Mutating a minibinder against an HD domain-containing protein

The target, an HD domain-containing protein from Hyphomicrobiales: MTLVPSASWYTDIIAAVDQQQAGIRDHLGRPWAQHFERVALRLIFRKPDATRAHIESALLHDAMMERGGGREMLSALGISQEACEIIDITTPPPNADYYRRFQEVGPAECEIYLDYVRKLCASGNRAAIQMKLADITDTIEACRTGLTPLLIDQFVNRYEPSRKLLEKALGSELG

The starting binder, 76 residues long: MEIPNFKDYLTEKVKEKLKLFDPEKISDEILEIVIAIFLKQLVDEFAEEIDPNDEELKEILKIFNEVYEEQVKEYQ

Structure prediction before any mutation:
Amino acid sequence: MTLVPSASWYTDIIAAVDQQQAGIRDHLGRPWAQHFERVALRLIFRKPDATRAHIESALLHDAMMERGGGREMLSALGISQEACEIIDITTPPPNADYYRRFQEVGPAECEIYLDYVRKLCASGNRAAIQMKLADITDTIEACRTGLTPLLIDQFVNRYEPSRKLLEKALGSELG
Amino acid sequence: MEIPNFKDYLTEKVKEKLKLFDPEKISDEILEIVIAIFLKQLVDEFAEEIDPNDEELKEILKIFNEVYEEQVKEYQ
Repeated sequence: MTLVPSASWYTDIIAAVDQQQAGIRDHLGRPWAQHFERVALRLIFRKPDATRAHIESALLHDAMMERGGGREMLSALGISQEACEIIDITTPPPNADYYRRFQEVGPAECEIYLDYVRKLCASGNRAAIQMKLADITDTIEACRTGLTPLLIDQFVNRYEPSRKLLEKALGSELG
Repeated sequence: MEIPNFKDYLTEKVKEKLKLFDPEKISDEILEIVIAIFLKQLVDEFAEEIDPNDEELKEILKIFNEVYEEQVKEYQ
């Protein structure tokens, strides 16, 4: 029984993400694969003329992270070069232990995340900035429930300034 | 909510979600994707809530496909 019968490239990506992320749930108990679909929806809502490549980047934006499917997954799915570029721009550098530090709380960790977002904004790649804005917006909404009040404040205080930086980059000169 | 009533609920809720988008600015292909994502979200929520057996799951997936095809057809 097919859940999405007509857009085969989307169906192939979602099936791969569901398989790769099988058994992983967010802090609210939701299957983690649903995060990528929510990010794609937010991207489309803000940019109704989003391209296939832009949507691919939203669905696969964690592919090059430590627990992602990697270049092999992207190649097997036939992901466009444009989408791969967006994913590469939005993937934190592996040096400096960004993945571990993004999972921790504190003023230093907040500044490291903000520096990452500033570098992303400085890339000038509007599509990457738009995709990351959708990602951070979903992350903020998820952080507002199901965590202790202290953790909510610490994560929201990291992500809200980051969201504002991304919005400023989109609204000032890149339009 | 009982499974036989789920089709009308699902149809109503997906139409509510689609009002947030401007279908004249979205290609047919992307709109089909948006419909599929909204329906999947609603079906996943319902299935989580009722914890269906195999027969109930088959009926839920049949309803999903029926609503999907009906909604896609409305925008062609």

The site includes the target's N-terminal stretch, Met1 to Ala7, and a largely hydrophobic surface formed by Trp9, Tyr10, Leu41, Ile44, Phe45 and Ile55. Target Gln34, Glu37 and Arg38 make a polar border, and Pro48 and Asp49 lie in an adjoining loop. The binder lays its second helix across the site, with its first loop near target Phe45 and Pro48 and its third helix beside the target's N-terminus.

Every structure here is computed, and every effect comes from comparing predicted interfaces, with nothing measured. Each design is made from, and compared with, the running best, which at first is the starting binder. Mutations always refer to binder residues.

1. Q: What is the predicted binding consequence of Ile37Phe with Lys62Ile? A: Negligible. Binder Ile37, in the second helix, rests against target Tyr10 and Leu41. The larger phenylalanine keeps Leu41 but trades Tyr10 for target Glu37 and Arg38, so the gains may simply offset the losses. Position 62, in the third helix, makes no lasting contact with either side chain. Neither mutation is kept.

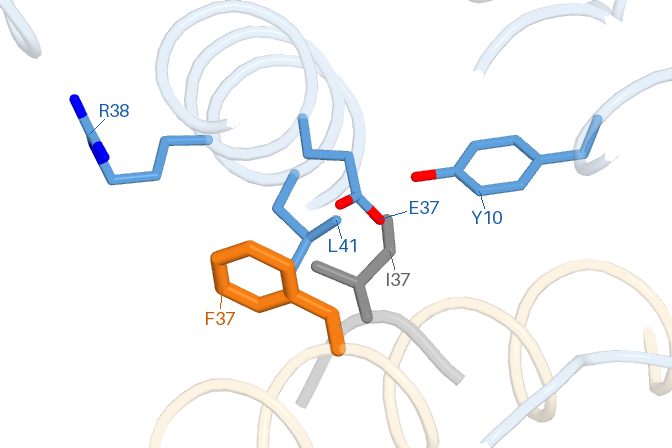
Ile37Phe beside target Tyr10, Glu37, Arg38 and Leu41, with the old side chain gray, the new one orange and target residues blue. Throughout, dashed lines are the polar contacts of just the one model drawn; only those that persist from model to model count as bonds in the text.

2. Q: How do Lys25Val and Lys62Asn together affect predicted affinity? A: There is no discernible effect. Binder Lys25, in the first loop, only grazes target Pro48 and Asp49. Valine sits more firmly against both, but binder Ile26 loses its own contact with Pro48, which may cancel the benefit. Position 62 again stays clear of the target. The running best is unchanged.

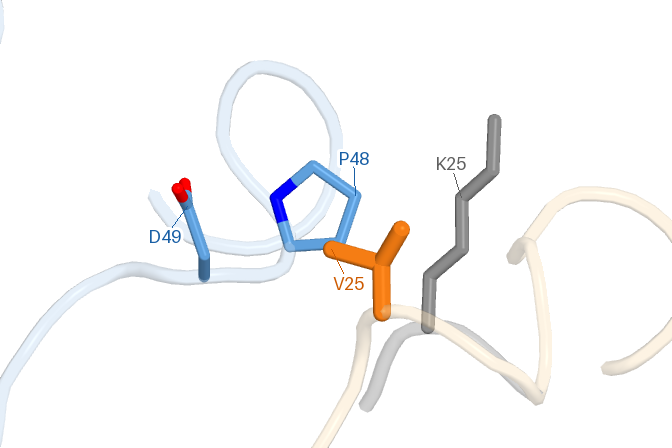
Lys25Val with target Pro48 and Asp49.

3. Q: So if I introduce Asn65Ser, does predicted binding go down? A: No, it holds about steady. Binder Asn65, in the third helix, brushes target Met1, Thr2 and Leu3, and the shorter serine falls out of regular contact. Such a light touch apparently contributes little in this design. Asparagine stays.

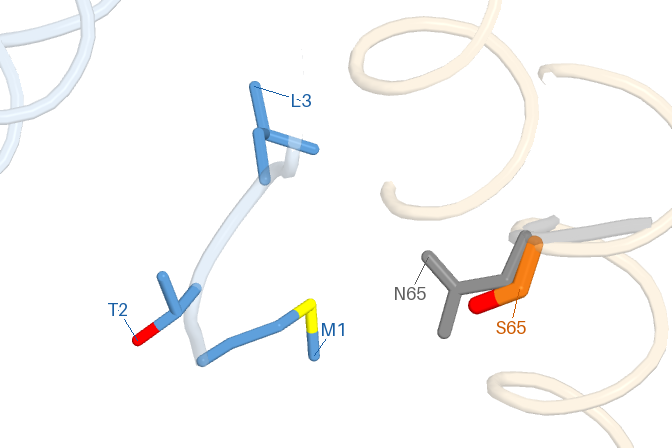
Asn65Ser with target Met1, Thr2 and Leu3.

4. Q: Is the Asp22Glu variant predicted to bind more strongly or more weakly? A: More strongly. Binder Asp22, in the first loop, has no lasting contact with the target. Glutamate keeps the negative charge and, being one carbon longer, just reaches target Pro48. Binder Ile26 also gains contact with target Ile44, while binder Tyr68 leaves target Pro5. The new touch at Pro48 seems too light to explain the gain, so the loop may be better seated overall. This design becomes the running best.

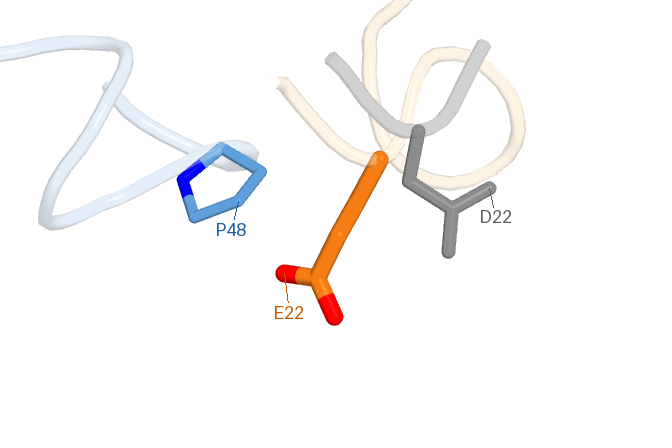
Asp22Glu with target Pro48.

5. Q: Would the binder be expected to bind better or worse after Phe21Tyr and Glu22Thr? A: Far worse. Binder Phe21, in the first loop, nestles against target Leu41, Ile44 and Phe45, and tyrosine retains only Ile44 and Phe45. Threonine no longer reaches target Pro48, and binder Ile26 loses target Ile44. A hydroxyl may sit poorly on this hydrophobic patch, or the loop may need its acidic residue; the pair cannot tell us which. Both mutations are dropped.

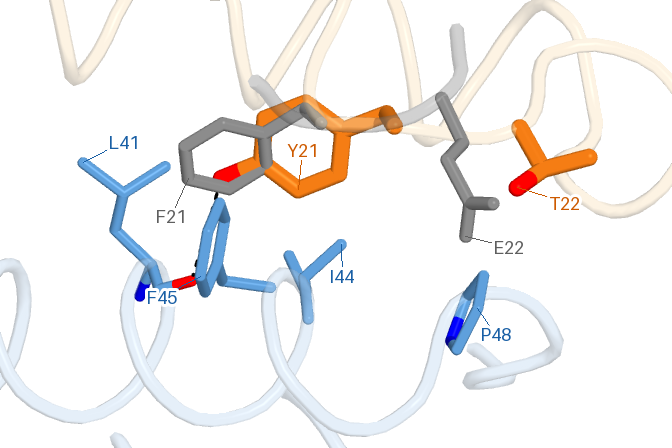
Phe21Tyr and Glu22Thr with target Leu41, Ile44, Phe45 and Pro48.

6. Q: Sum up the predicted effect of Lys25Glu on binding. A: Decline, and a large one. Binder Lys25 lightly touches target Pro48 and Asp49, whereas glutamate meets only Pro48, and binder Ile26 again slips off target Ile44. Since neutral valine is tolerated in design 2, the likely trouble is a negative charge brought near target Asp49, more than the loss of a positive one. Lysine stays.

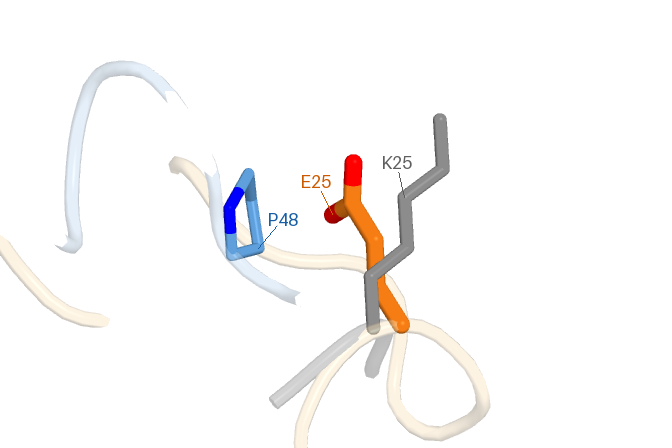
Lys25Glu with target Pro48.

7. Q: Evaluate the effect of Glu22Val with Asn65Leu on predicted affinity. A: It falls sharply. In the running best, binder Glu22 skims target Pro48 and binder Asn65 lies against target Leu3. With both polar side chains made hydrophobic, the binder has no reliable placement on the target, so there are no new contacts to read. Either mutation could be responsible, and neither is kept.

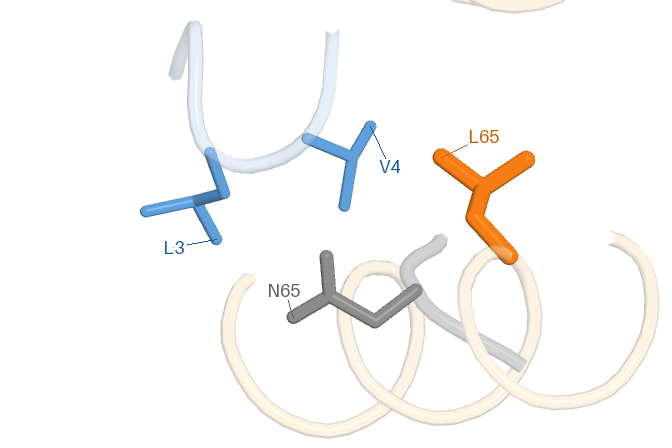
Asn65Leu, laid onto the earlier design's pose, with target Leu3 and Val4.

8. Q: If I introduce Glu22Tyr and Ile30Pro, does predicted binding go down? A: Yes, it drops steeply, and the binder's position becomes uncertain. Binder Ile30, in the second helix, normally fits against target Trp9, Ile44 and Ile55. Proline offers less hydrophobic bulk and, lacking a backbone NH, tends to disrupt helices. Tyrosine meanwhile puts a large neutral ring in place of the acid near target Pro48. This design cannot separate the two effects, and it is discarded.

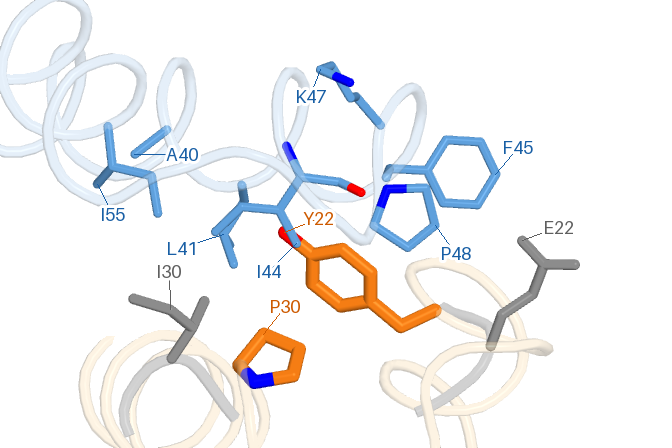
Ile30Pro and Glu22Tyr, laid onto the earlier design's pose, with target Ala40, Leu41, Ile44, Phe45, Lys47, Pro48 and Ile55.

9. Q: Pick the word for predicted binding with Ile30Ala and Ile37Ala: stronger or weaker? A: Weaker, by a wide margin. Binder Ile30 covers target Trp9, Ile44 and Ile55, and binder Ile37, two helical turns along, covers target Tyr10, Glu37 and Leu41. With alanine at both, no dependable complex emerges. Alanine suits helices well, so lost hydrophobic bulk is the probable cause, though each position's share is unknown. Both isoleucines stay.

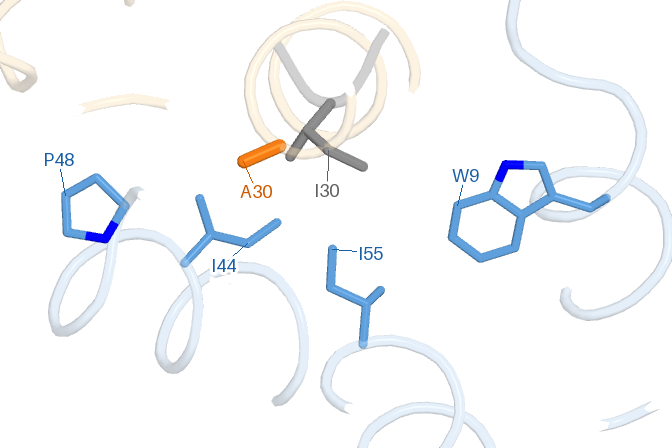
Ile30Ala with target Trp9, Ile44, Pro48 and Ile55.

10. Q: Would the binder be expected to bind better or worse after Ala36Tyr? A: Better. Binder Ala36, in the second helix, touches only target Pro5. Tyrosine keeps that contact and extends to target Val4 and Tyr10. Its broad ring probably fills space that a methyl group leaves open, burying hydrophobic surface between the target's N-terminal stretch and the helix that follows. This design becomes the running best.

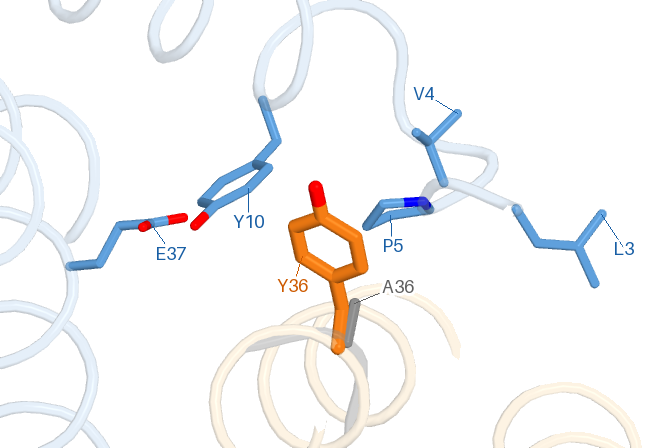
Ala36Tyr with target Leu3, Val4, Pro5, Tyr10 and Glu37.

11. Q: What verdict describes the predicted binding consequence of Val34Asp? A: Decline, and a severe one. Binder Val34, in the second helix, presses against target Leu41 and Ile44. With aspartate the binder cannot be placed with any confidence. A carboxylate here would presumably have to shed its water against hydrophobic side chains that offer no hydrogen bonds in return. Valine stays.

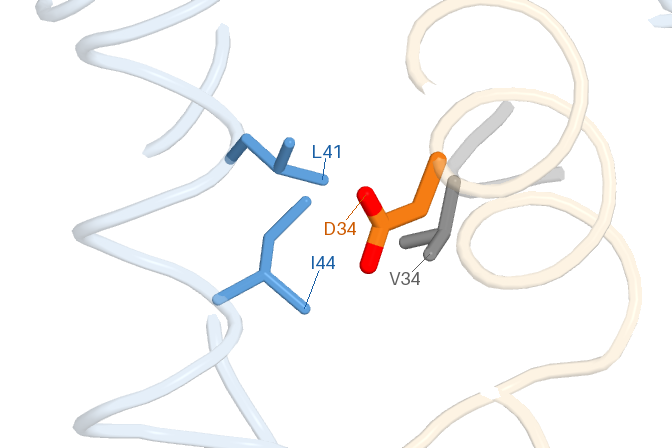
Val34Asp, laid onto the earlier design's pose, with target Leu41 and Ile44.

12. Q: What do Ile26Val and Gln41Arg do to predicted affinity? A: It decreases greatly. Binder Ile26, in the first loop, bridges target Ile44 and Pro48, but the shorter valine reaches only Pro48. Binder Gln41, in the second helix, lightly touches target Arg38 and Leu41, and arginine brings its positive charge right up to that of Arg38. The hydrogen bond from binder Asp44 to target Gln34 also disappears. Repulsion and thinner packing could both contribute, and neither mutation is kept.

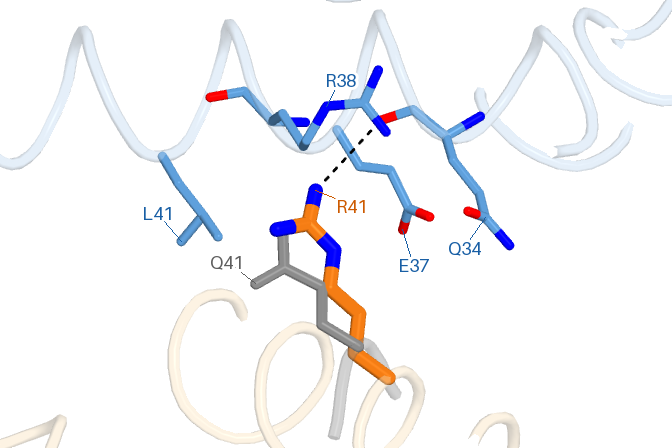
Gln41Arg with target Gln34, Glu37, Arg38 and Leu41.

13. Q: So if I introduce Gln41His and Leu61Glu, does predicted binding go down? A: No, it goes up. Where binder Gln41 only skims target Arg38 and Leu41, histidine lies against target Gln34 and Glu37 and hydrogen-bonds to Glu37. Binder Leu61, in the third helix, has no lasting contact in the running best. Glutamate there meets target Met1 and Thr2, hydrogen-bonding to the backbone of both and to the Thr2 side chain. Binder Glu48 also gains a salt bridge with target Arg25. Both new side chains seem well matched to their polar surroundings, but the credit cannot be divided. Both are carried forward in the new running best.

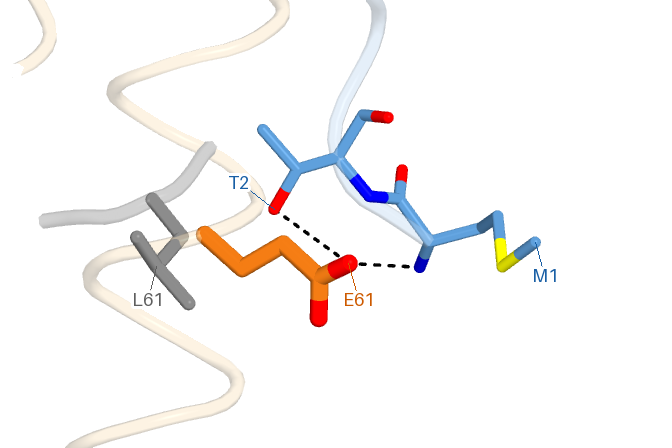
Leu61Glu with target Met1 and Thr2.

14. Q: With Glu22Tyr alone, is predicted binding stronger or weaker? A: Much weaker. Binder Glu22 only brushes target Pro48, yet tyrosine leaves the binder without a well-defined position. This mutation may therefore have been enough to cause the drop in design 8. The contacts do not explain such sensitivity. Aspartate and glutamate both support a complex, while every design with threonine, valine or tyrosine here fares badly, which suggests a role for the negative charge. Glutamate stays.

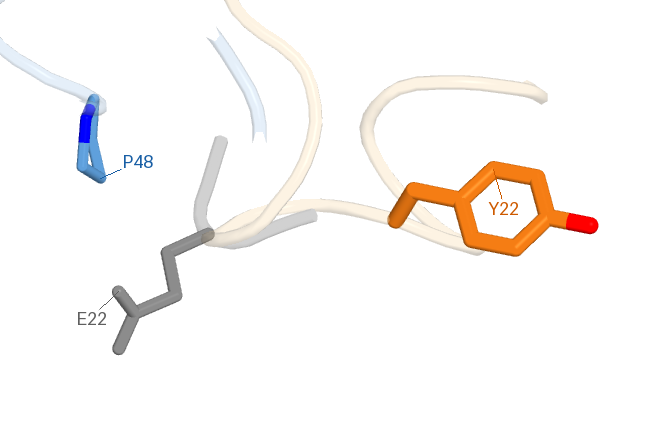
Glu22Tyr, laid onto the earlier design's pose, with target Pro48.

15. Q: After Phe64Val, would the binder be expected to bind better or worse? A: Worse. Binder Phe64, in the third helix, leans on target Thr2, while valine meets target Leu3 instead. Contacts shift around it: among other changes, binder Tyr36 trades target Val4 for Leu3, binder Ile33 loses target Pro5, and binder His41 loses its close fit against target Glu37. The large ring may help hold the target's N-terminal stretch in a favorable position. Phenylalanine stays.

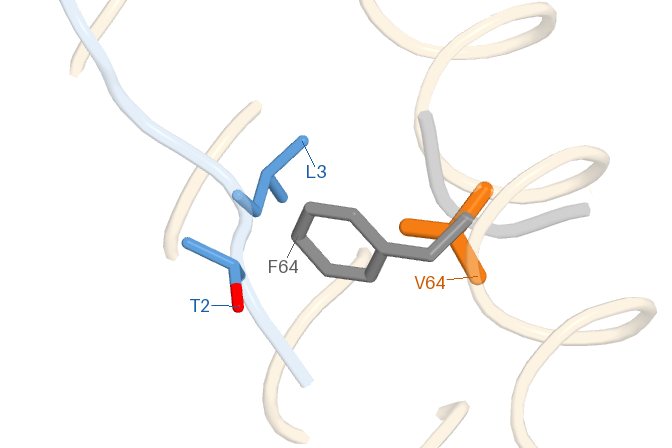
Phe64Val with target Thr2 and Leu3.

The best design overall is design 13, which carries Asp22Glu, Ala36Tyr, Gln41His and Leu61Glu. It is predicted to bind far better than the starting binder, and its interface is modelled with confidence.

Its sequence: MEIPNFKDYLTEKVKEKLKLFEPEKISDEILEIVIYIFLKHLVDEFAEEIDPNDEELKEIEKIFNEVYEEQVKEYQ

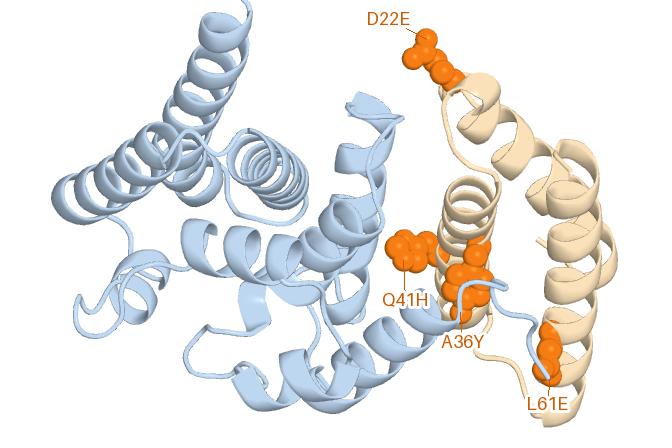
The whole final complex, with the target pale blue, the binder pale orange and the side chains that differ from the start as orange spheres.

What does this target want from a binder? The predictions favor a hydrophobic center, with binder Phe21, Ile26, Ile30, Ile33, Val34, Ile37 and Phe38 covering target Trp9, Tyr10, Leu41, Ile44, Phe45 and Ile55. Along the target's N-terminal stretch, they favor large aromatic rings at binder positions 36 and 64. At the edges they favor glutamate at binder position 22 and the tested pair of His41 and Glu61, which hydrogen-bond to target Glu37 and the target's N-terminus, respectively. Binder Glu29, Glu32, Lys40, Asp44 and Glu48 add further polar links, though their importance is untested.

The predictions argue against an acid at binder position 34 or 25, shrinking Ile30 and Ile37 together, and replacing Glu22 with tyrosine. Less certainly, because the evidence comes from paired mutations, they also disfavor other neutral residues at binder position 22 and an arginine facing target Arg38.